An exposed, greasy patch ringed by charged groups poses a double problem for a binder, which must cover the nonpolar surface while offering partners to the polar atoms it takes away from water. The methoxymalonate biosynthesis D-alanyl carrier protein from Actinomycetes presents such a site, and it is the target here for an 87-residue minibinder. Every structure and outcome described is a computed prediction, with no affinity measurement behind it.

The target sequence is METAGEGRGTAPGEAELPGDTEQEVLRFLQARTRRPWQTDTDLFAKGGLSSLFAMELVVHLEKSFGVSIRGADLRLDNFRTVEAMTALVQRLRASAAGARGE

The starting binder is SEDIEDAAFRYYTEFVRKVNRERLRFSSPAEVRRAFERFLEKNASAELRANPEFQRASGAMLQEFIDFYFSPGNRRRFLNGGILFSQ

Computed backbone of the complex, before any changes:
């Protein structure tokens, strides 16, 4: 009723908790930029995120969490911080789960 | 404005995703720009396409992709990182 992922191992693209989503985004940023990040740091500030890197984040989030980021969700504020990306993923997953479960 | 910059980001991202999905190949920056212009003609309103802020923002974003696409060093890093041209 509340949980769906029965019978199979946890897939890399499925986050069970908000903290898991946040940690994966931080891991990706650290791997690509070779430095640690705070979840509320503006990625576009001072030597930060390029538009191509933002596009890389879009692709990574879709692949890692099984979401589709299109249309109005493709706005720069959604990728400005790890917190924003986490919230975006959570919202998209909640919407998909609601459509499927209803 | 943020609304115009967001629109530029949206169309830029959808174009680059199309390039990746269809494995489009380009011989020059001019070919990339023409393909993007055709993409915008099909998908964006004439009013947005004529907006100078949109032209500047989307043009700057497209230039970042062009620089990446035609640079062997960035291409190698991209392929190793599995971004645009990996599964």
């Amino acid at each position: 009723m509340e949980t769906a992922g029965e019978g199979r191992g946890t897939a890399p693209g499925e986050a069970e908790l908000p903290g898991d989503t946040e940690q994966e985004v931080l891991r990706f940023l650290q791997a690509r930029t070779r430095r640690p990040w705070q979840t509320d740091t503006d990625l576009f500030a001072k030597g930060g995120l390029s538009s191509l890197f933002a596009m890389e984040l879009v692709v990574h989030l879709e692949k890692s969490f099984g979401v589709s980021i299109r249309g109005a969700d493709l706005r720069l504020d959604n990728f400005r911080t790890v917190e924003a990306m986490t919230a975006l993923v959570q919202r998209l997953r909640a919407s998909a789960a609601g459509a499927r479960g209803e | 404005s943020e609304d115009i910059e967001d629109a530029a980001f949206r169309y830029y991202t959808e174009f680059v995703r199309k390039v990746n999905r269809e494995r489009l190949r380009f011989s020059s920056p001019a070919e990339v720009r023409r393909a993007f212009e055709r993409f915008l003609e099909k998908n964006a309103s004439a009013e947005l396409r004529a907006n100078p802020e949109f032209q500047r923002a989307s043009g700057a974003m497209l230039q970042e992709f062009i620089d990446f696409y035609f640079s062997p060093g960035n291409r190698r890093r991209f392929l190793n990182g599995g971004i645009l041209f990996s599964q």

On the target, L52, A54, M55, V58 and V59 form a helical surface beside L74, L76 and F79, bordered by S51, E62, R70, R75 and D77. The binder lays helix 1 across this surface and brings helix 4 against target S51 and L52. Each trial mutates the template, meaning the best design so far, and is judged against it.

The first trial combines E14Q, I83N, L84V and S86E, and is predicted to be neutral. Position 14 loses its salt bridge to target R70 and position 84 its contact with target M55. In return, binder E86 pairs with target K63 and binder F85 settles against target M55 and V59. Gains may offset losses, and the template is unchanged.

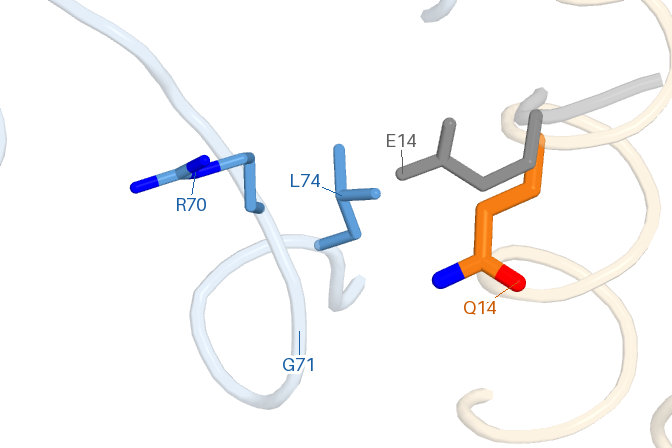
E14Q, with the old side chain in gray, the new one in orange, and target R70, G71 and L74 in blue. The close-ups each come from a single predicted structure, whose polar contacts are dashed; the text counts only contacts that most of the models share.

M61L, in helix 4, is predicted to be deleterious. Leucine rests against target S51 as methionine does, and although binder E5 loses contact with target L76, the contacts offer no clear explanation.

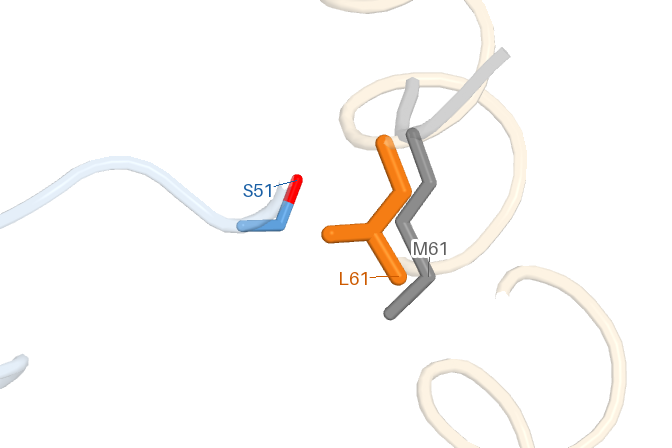
M61L beside target S51.

Together, T13R, E14D, M61L and E64D are predicted to be severely damaging, and no reliable complex emerges. In the template, T13 lies against target M55 and L74, an awkward place for a long cation, while E64 hydrogen-bonds to the backbone of target S51 and L52, which a shorter acid might not reach. The loss cannot be assigned to one mutation.

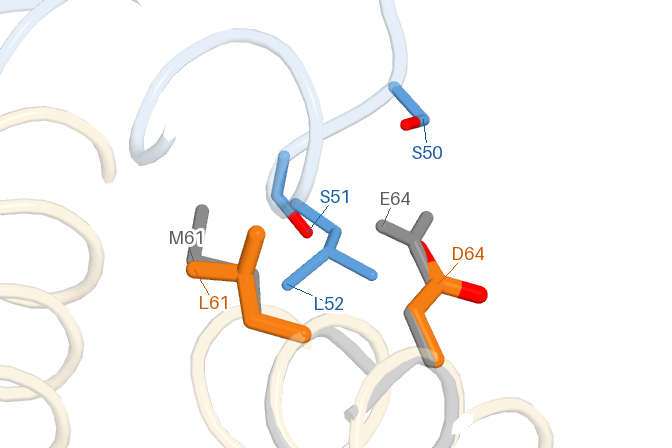
E64D and M61L, overlaid on the template's pose near target S50, S51 and L52.

For E64W alone, the prediction is strongly deleterious. The binder can no longer be placed with confidence. Glutamate accepts hydrogen bonds at target S51 and L52, where a helix begins and exposes its backbone amides. A bulky indole cannot take over this role, which probably accounts for the loss.

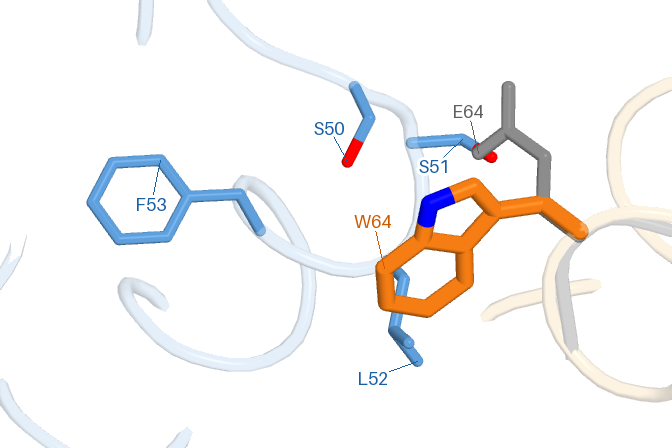
E64W, overlaid on the template's pose near target S50, S51, L52 and F53.

The set E5K, D6V, Y12L and M61L is predicted to be highly damaging. Valine at position 6 still touches target R75 but forms neither the salt bridge to it nor the hydrogen bond to the backbone of target L76. Binder K5 leaves target L76, position 12 shifts from target S51 to M55, and binder E64 loses its bond to target L52. The missing polar contacts are a plausible cause, though none is isolated.

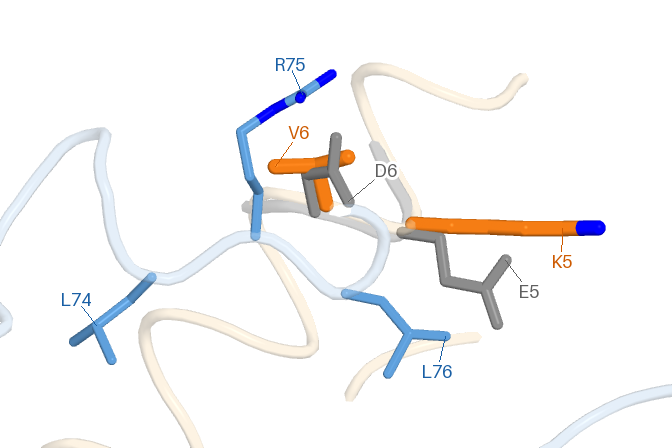
D6V and E5K with target L74, R75 and L76.

A trial of F9L, R17A, M61R and I83V is predicted to be strongly deleterious, leaving the binding mode uncertain. The template's F9 sits among target A54, L74, R75, L76 and F79, and its R17 bonds to target E62 and the I69 backbone. Removing either side chain could contribute, as could the new charge at position 61.

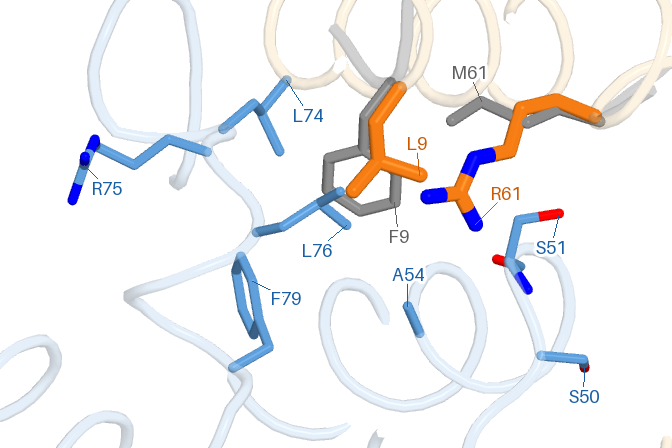
F9L and M61R, overlaid on the template's pose among target S51, A54, L74, L76 and F79.

E5D is predicted to be tolerated, with no gain to carry forward. The shorter acid no longer reaches target L76, suggesting that this contact contributes little.

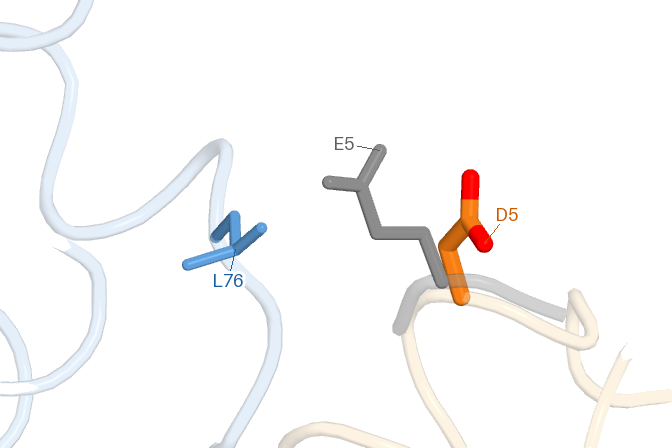
E5D beside target L76.

The prediction for D6N is neutral, so the template stays. Asparagine gives up the salt bridge to target R75, keeps the hydrogen bond to the L76 backbone, and adds bonds to the backbone and side chain of target D77. Hydrogen bonding appears able to stand in for charge here.

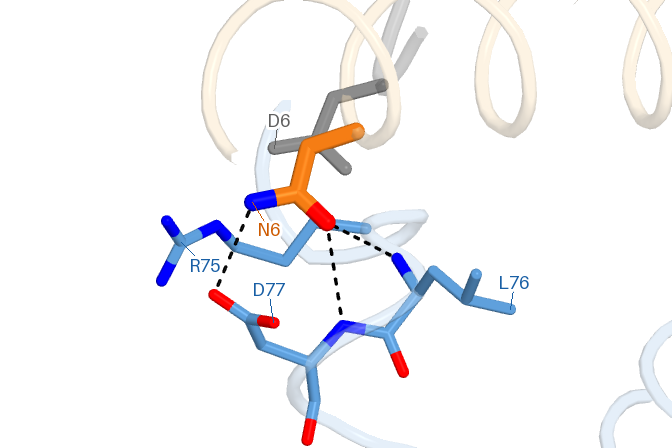
D6N with target R75, L76 and D77.

F9I is predicted to be severely damaging. No dependable arrangement of the two proteins remains. Isoleucine is hydrophobic, but its short, branched side chain probably cannot span the space between target A54, L74 and F79 as a phenyl ring does.

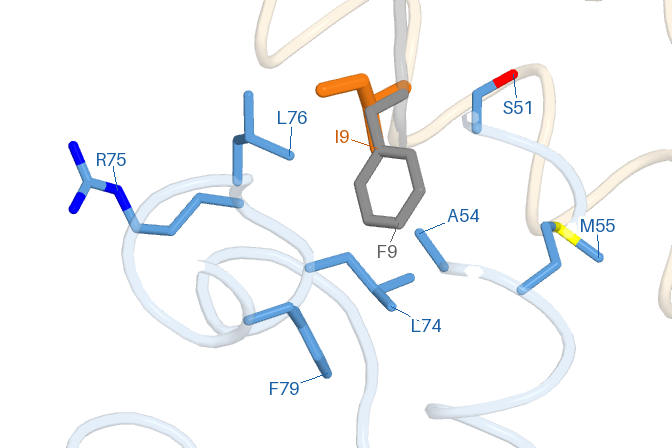
F9I, overlaid on the template's pose among target A54, M55, L74, L76 and F79.

Lengthening an acid with D6E is predicted to be deleterious. Glutamate bonds to the backbone of target L76 and D77, but loses the R75 salt bridge and brings its charge close to the D77 carboxylate. Since asparagine loses the same bridge without penalty, repulsion is the likelier cause.

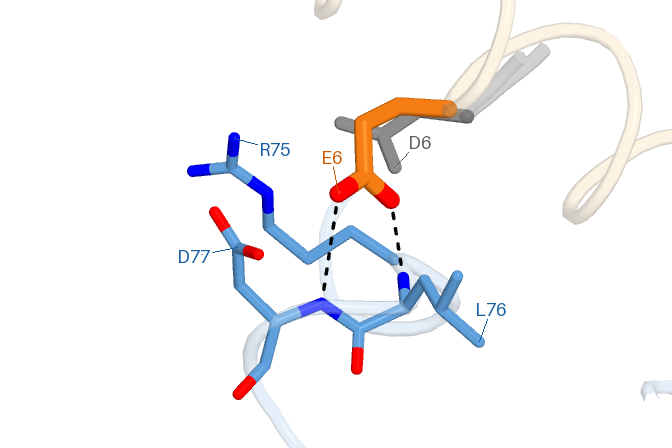
D6E with target R75, L76 and D77.

Y12V is predicted to be strongly advantageous, and this variant becomes the template. Tyrosine leans on target S51, whereas valine meets target M55. Binder F9 extends its contacts to target M55 and V58, while binder V16 and R17 release M55. Removing the large phenol may let helix 1 seat its phenylalanine more snugly. Leucine at position 12 also reaches target M55, but its companion mutations obscure its effect.

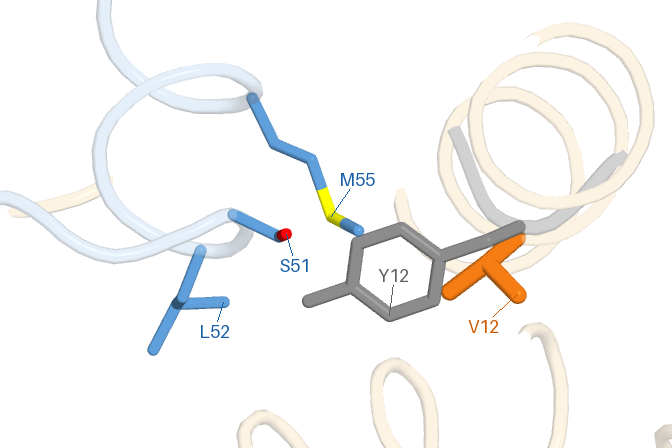
Y12V with target S51, L52 and M55.

On this template, E5W, D6Y, R17Q and Q87W are jointly predicted to be damaging. Tyrosine at position 6 trades its polar bonds for packing against target L76, and glutamine at 17 reduces the salt bridge with target E62 to a hydrogen bond. Both tryptophans merely graze the target, and binder F9 loses target M55, V58 and R75. The added aromatic bulk seems to repay little of what is lost.

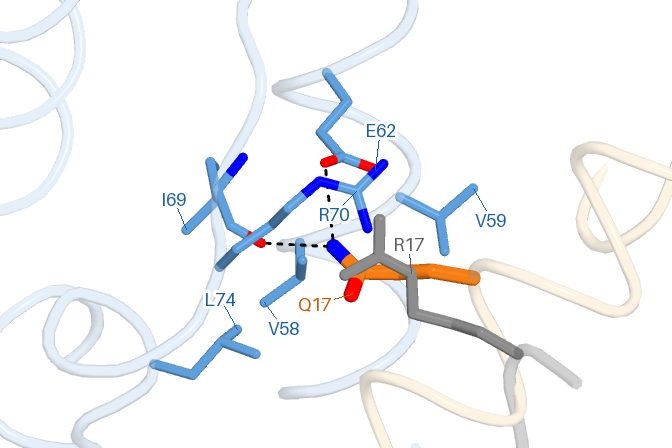
R17Q with target V58, V59, E62, I69 and R70.

Combining E2P, E5S, F9W and I83F is predicted to be deleterious. Tryptophan retains the neighbours of phenylalanine and adds a hydrogen bond to the backbone of target S51. However, binder T13 parts from target L74 and position 5 from target L76. This trial cannot say which mutation is responsible.

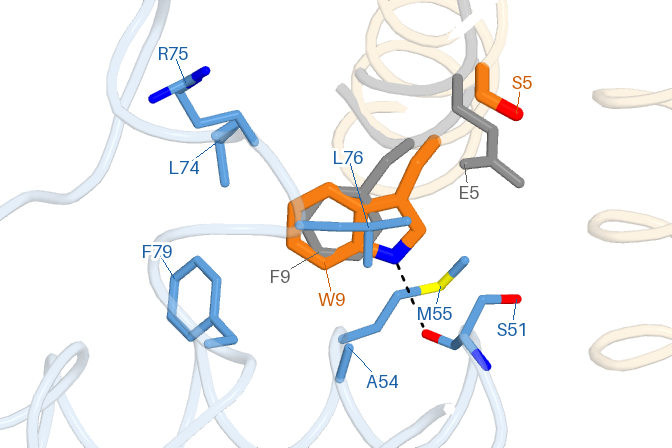
F9W and E5S among target S51, A54, M55, L74, L76 and F79.

R17K is predicted to be beneficial and joins Y12V in the template. Lysine preserves the salt bridge to target E62 and the hydrogen bond to the I69 backbone, and now also lies against E62. Its charge no longer sits close to target R70, so reduced repulsion may explain the gain. Elsewhere, binder E14 acquires a bond to the backbone of target G71, while binder F9 loses target V58.

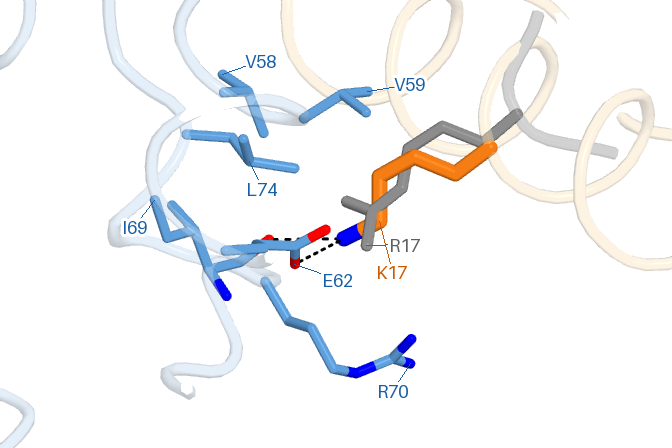
R17K with target V58, V59, E62, I69 and R70.

Made alone, F9W is predicted to be damaging. The indole again bonds to the backbone of target S51 and touches more of the site than phenylalanine does. Yet binder M61 loses its contact with that serine, and binder E64 its bond to the serine's backbone. The larger ring may gain its contacts at the expense of its neighbours.

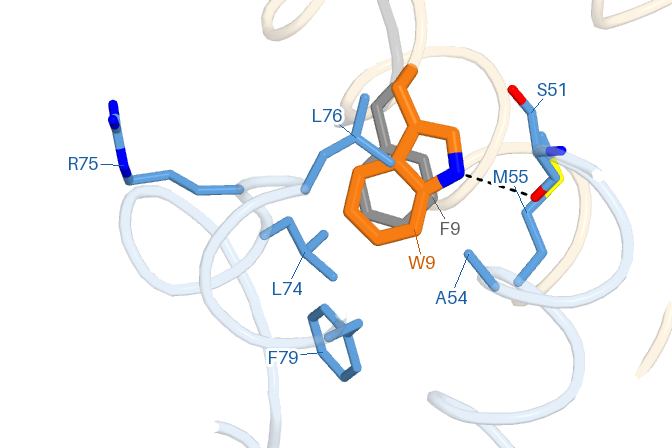
F9W among target S51, A54, M55, L74, L76 and F79.

D6E, repeated on the current template, is predicted to be deleterious. Once more the salt bridge to target R75 gives way to a close approach to target D77, supporting the inference of repulsion. Helix 4 also loses contacts with target S51.

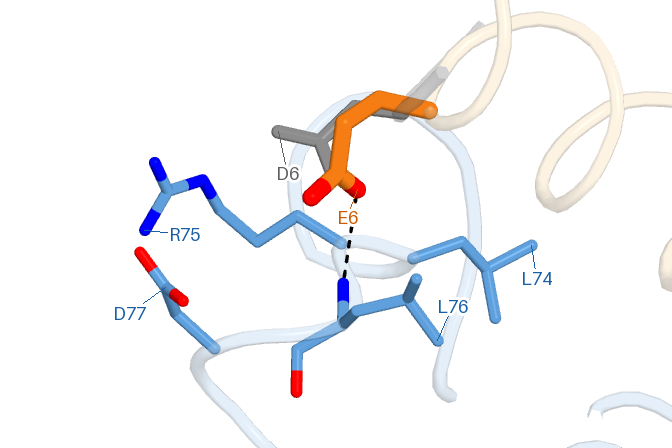
D6E with target L74, R75, L76 and D77.

With F9H, R10M, T13E and M61V, the predicted effect is severely damaging, and the model gives no trustworthy complex. Histidine puts a smaller, polar ring in the hydrophobic centre, and glutamate puts a charge where threonine meets target M55, V58 and L74. Either could be costly to bury, although their effects cannot be separated from the others.

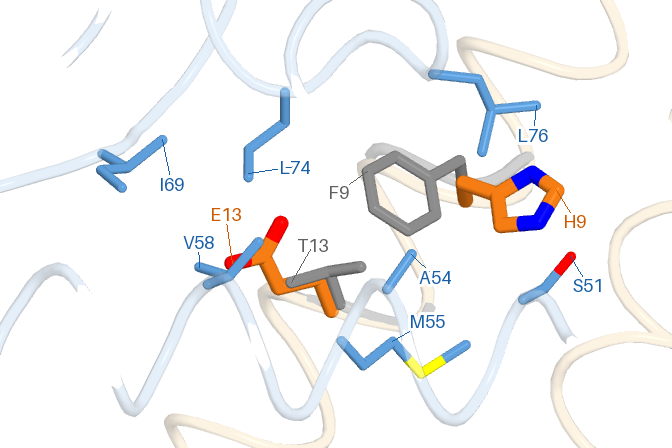
F9H and T13E, overlaid on the template's pose among target A54, M55, V58, L74 and L76.

The combination of E2A, D3E, D6N and K17F is predicted to be advantageous and is carried forward. Binder N6 hydrogen-bonds to target L76 and D77, while binder E3 takes over the salt bridge to target R75 and binder E5 gains one to target R80. Phenylalanine at position 17 abandons target E62 and I69 for the nonpolar V58 and V59. Binder E64 exchanges its bond to target L52 for one to the S51 side chain. D6N alone is neutral in the starting binder, so the gain may come from its partners or from the combination.

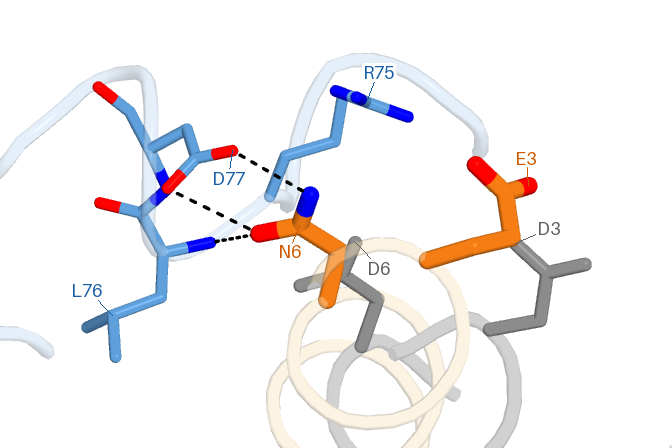
D6N and D3E with target R75, L76 and D77.

The best design overall carries E2A, D3E, D6N, Y12V and R17F relative to the start. It is predicted to bind far better, through a confidently modelled interface.

Its sequence is SAEIENAAFRYVTEFVFKVNRERLRFSSPAEVRRAFERFLEKNASAELRANPEFQRASGAMLQEFIDFYFSPGNRRRFLNGGILFSQ

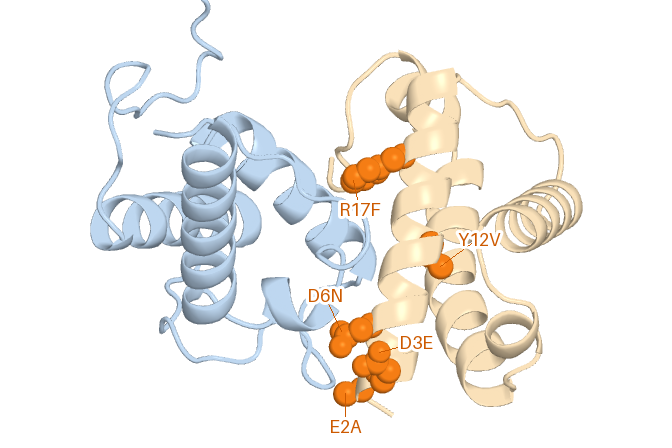
The whole final complex, with the target in pale blue, the binder in pale orange, and side chains that differ from the start as orange spheres.

For this target, the predictions favor a helix with a closely fitted nonpolar centre. Binder position 9 prefers phenylalanine, set among target A54, M55, L74, L76 and F79, and position 12 does much better with valine than with tyrosine. Binder T13 and V16 help cover target M55. In helix 4, the predictions favor glutamate at 64, bonding to target S51, and methionine over leucine at 61.

The rim allows more choice. Position 6 suits a short hydrogen-bonding side chain, aspartate or asparagine, at the backbone of target L76, and an acid at 3 or 6 can pair with target R75. Position 17 can engage target E62 through lysine or, alongside other mutations, target V58 and V59 through phenylalanine. The predictions argue against isoleucine or tryptophan at 9, tryptophan at 64 and a longer acid near target D77, and more tentatively against charge at 13, which appears only in combined mutations.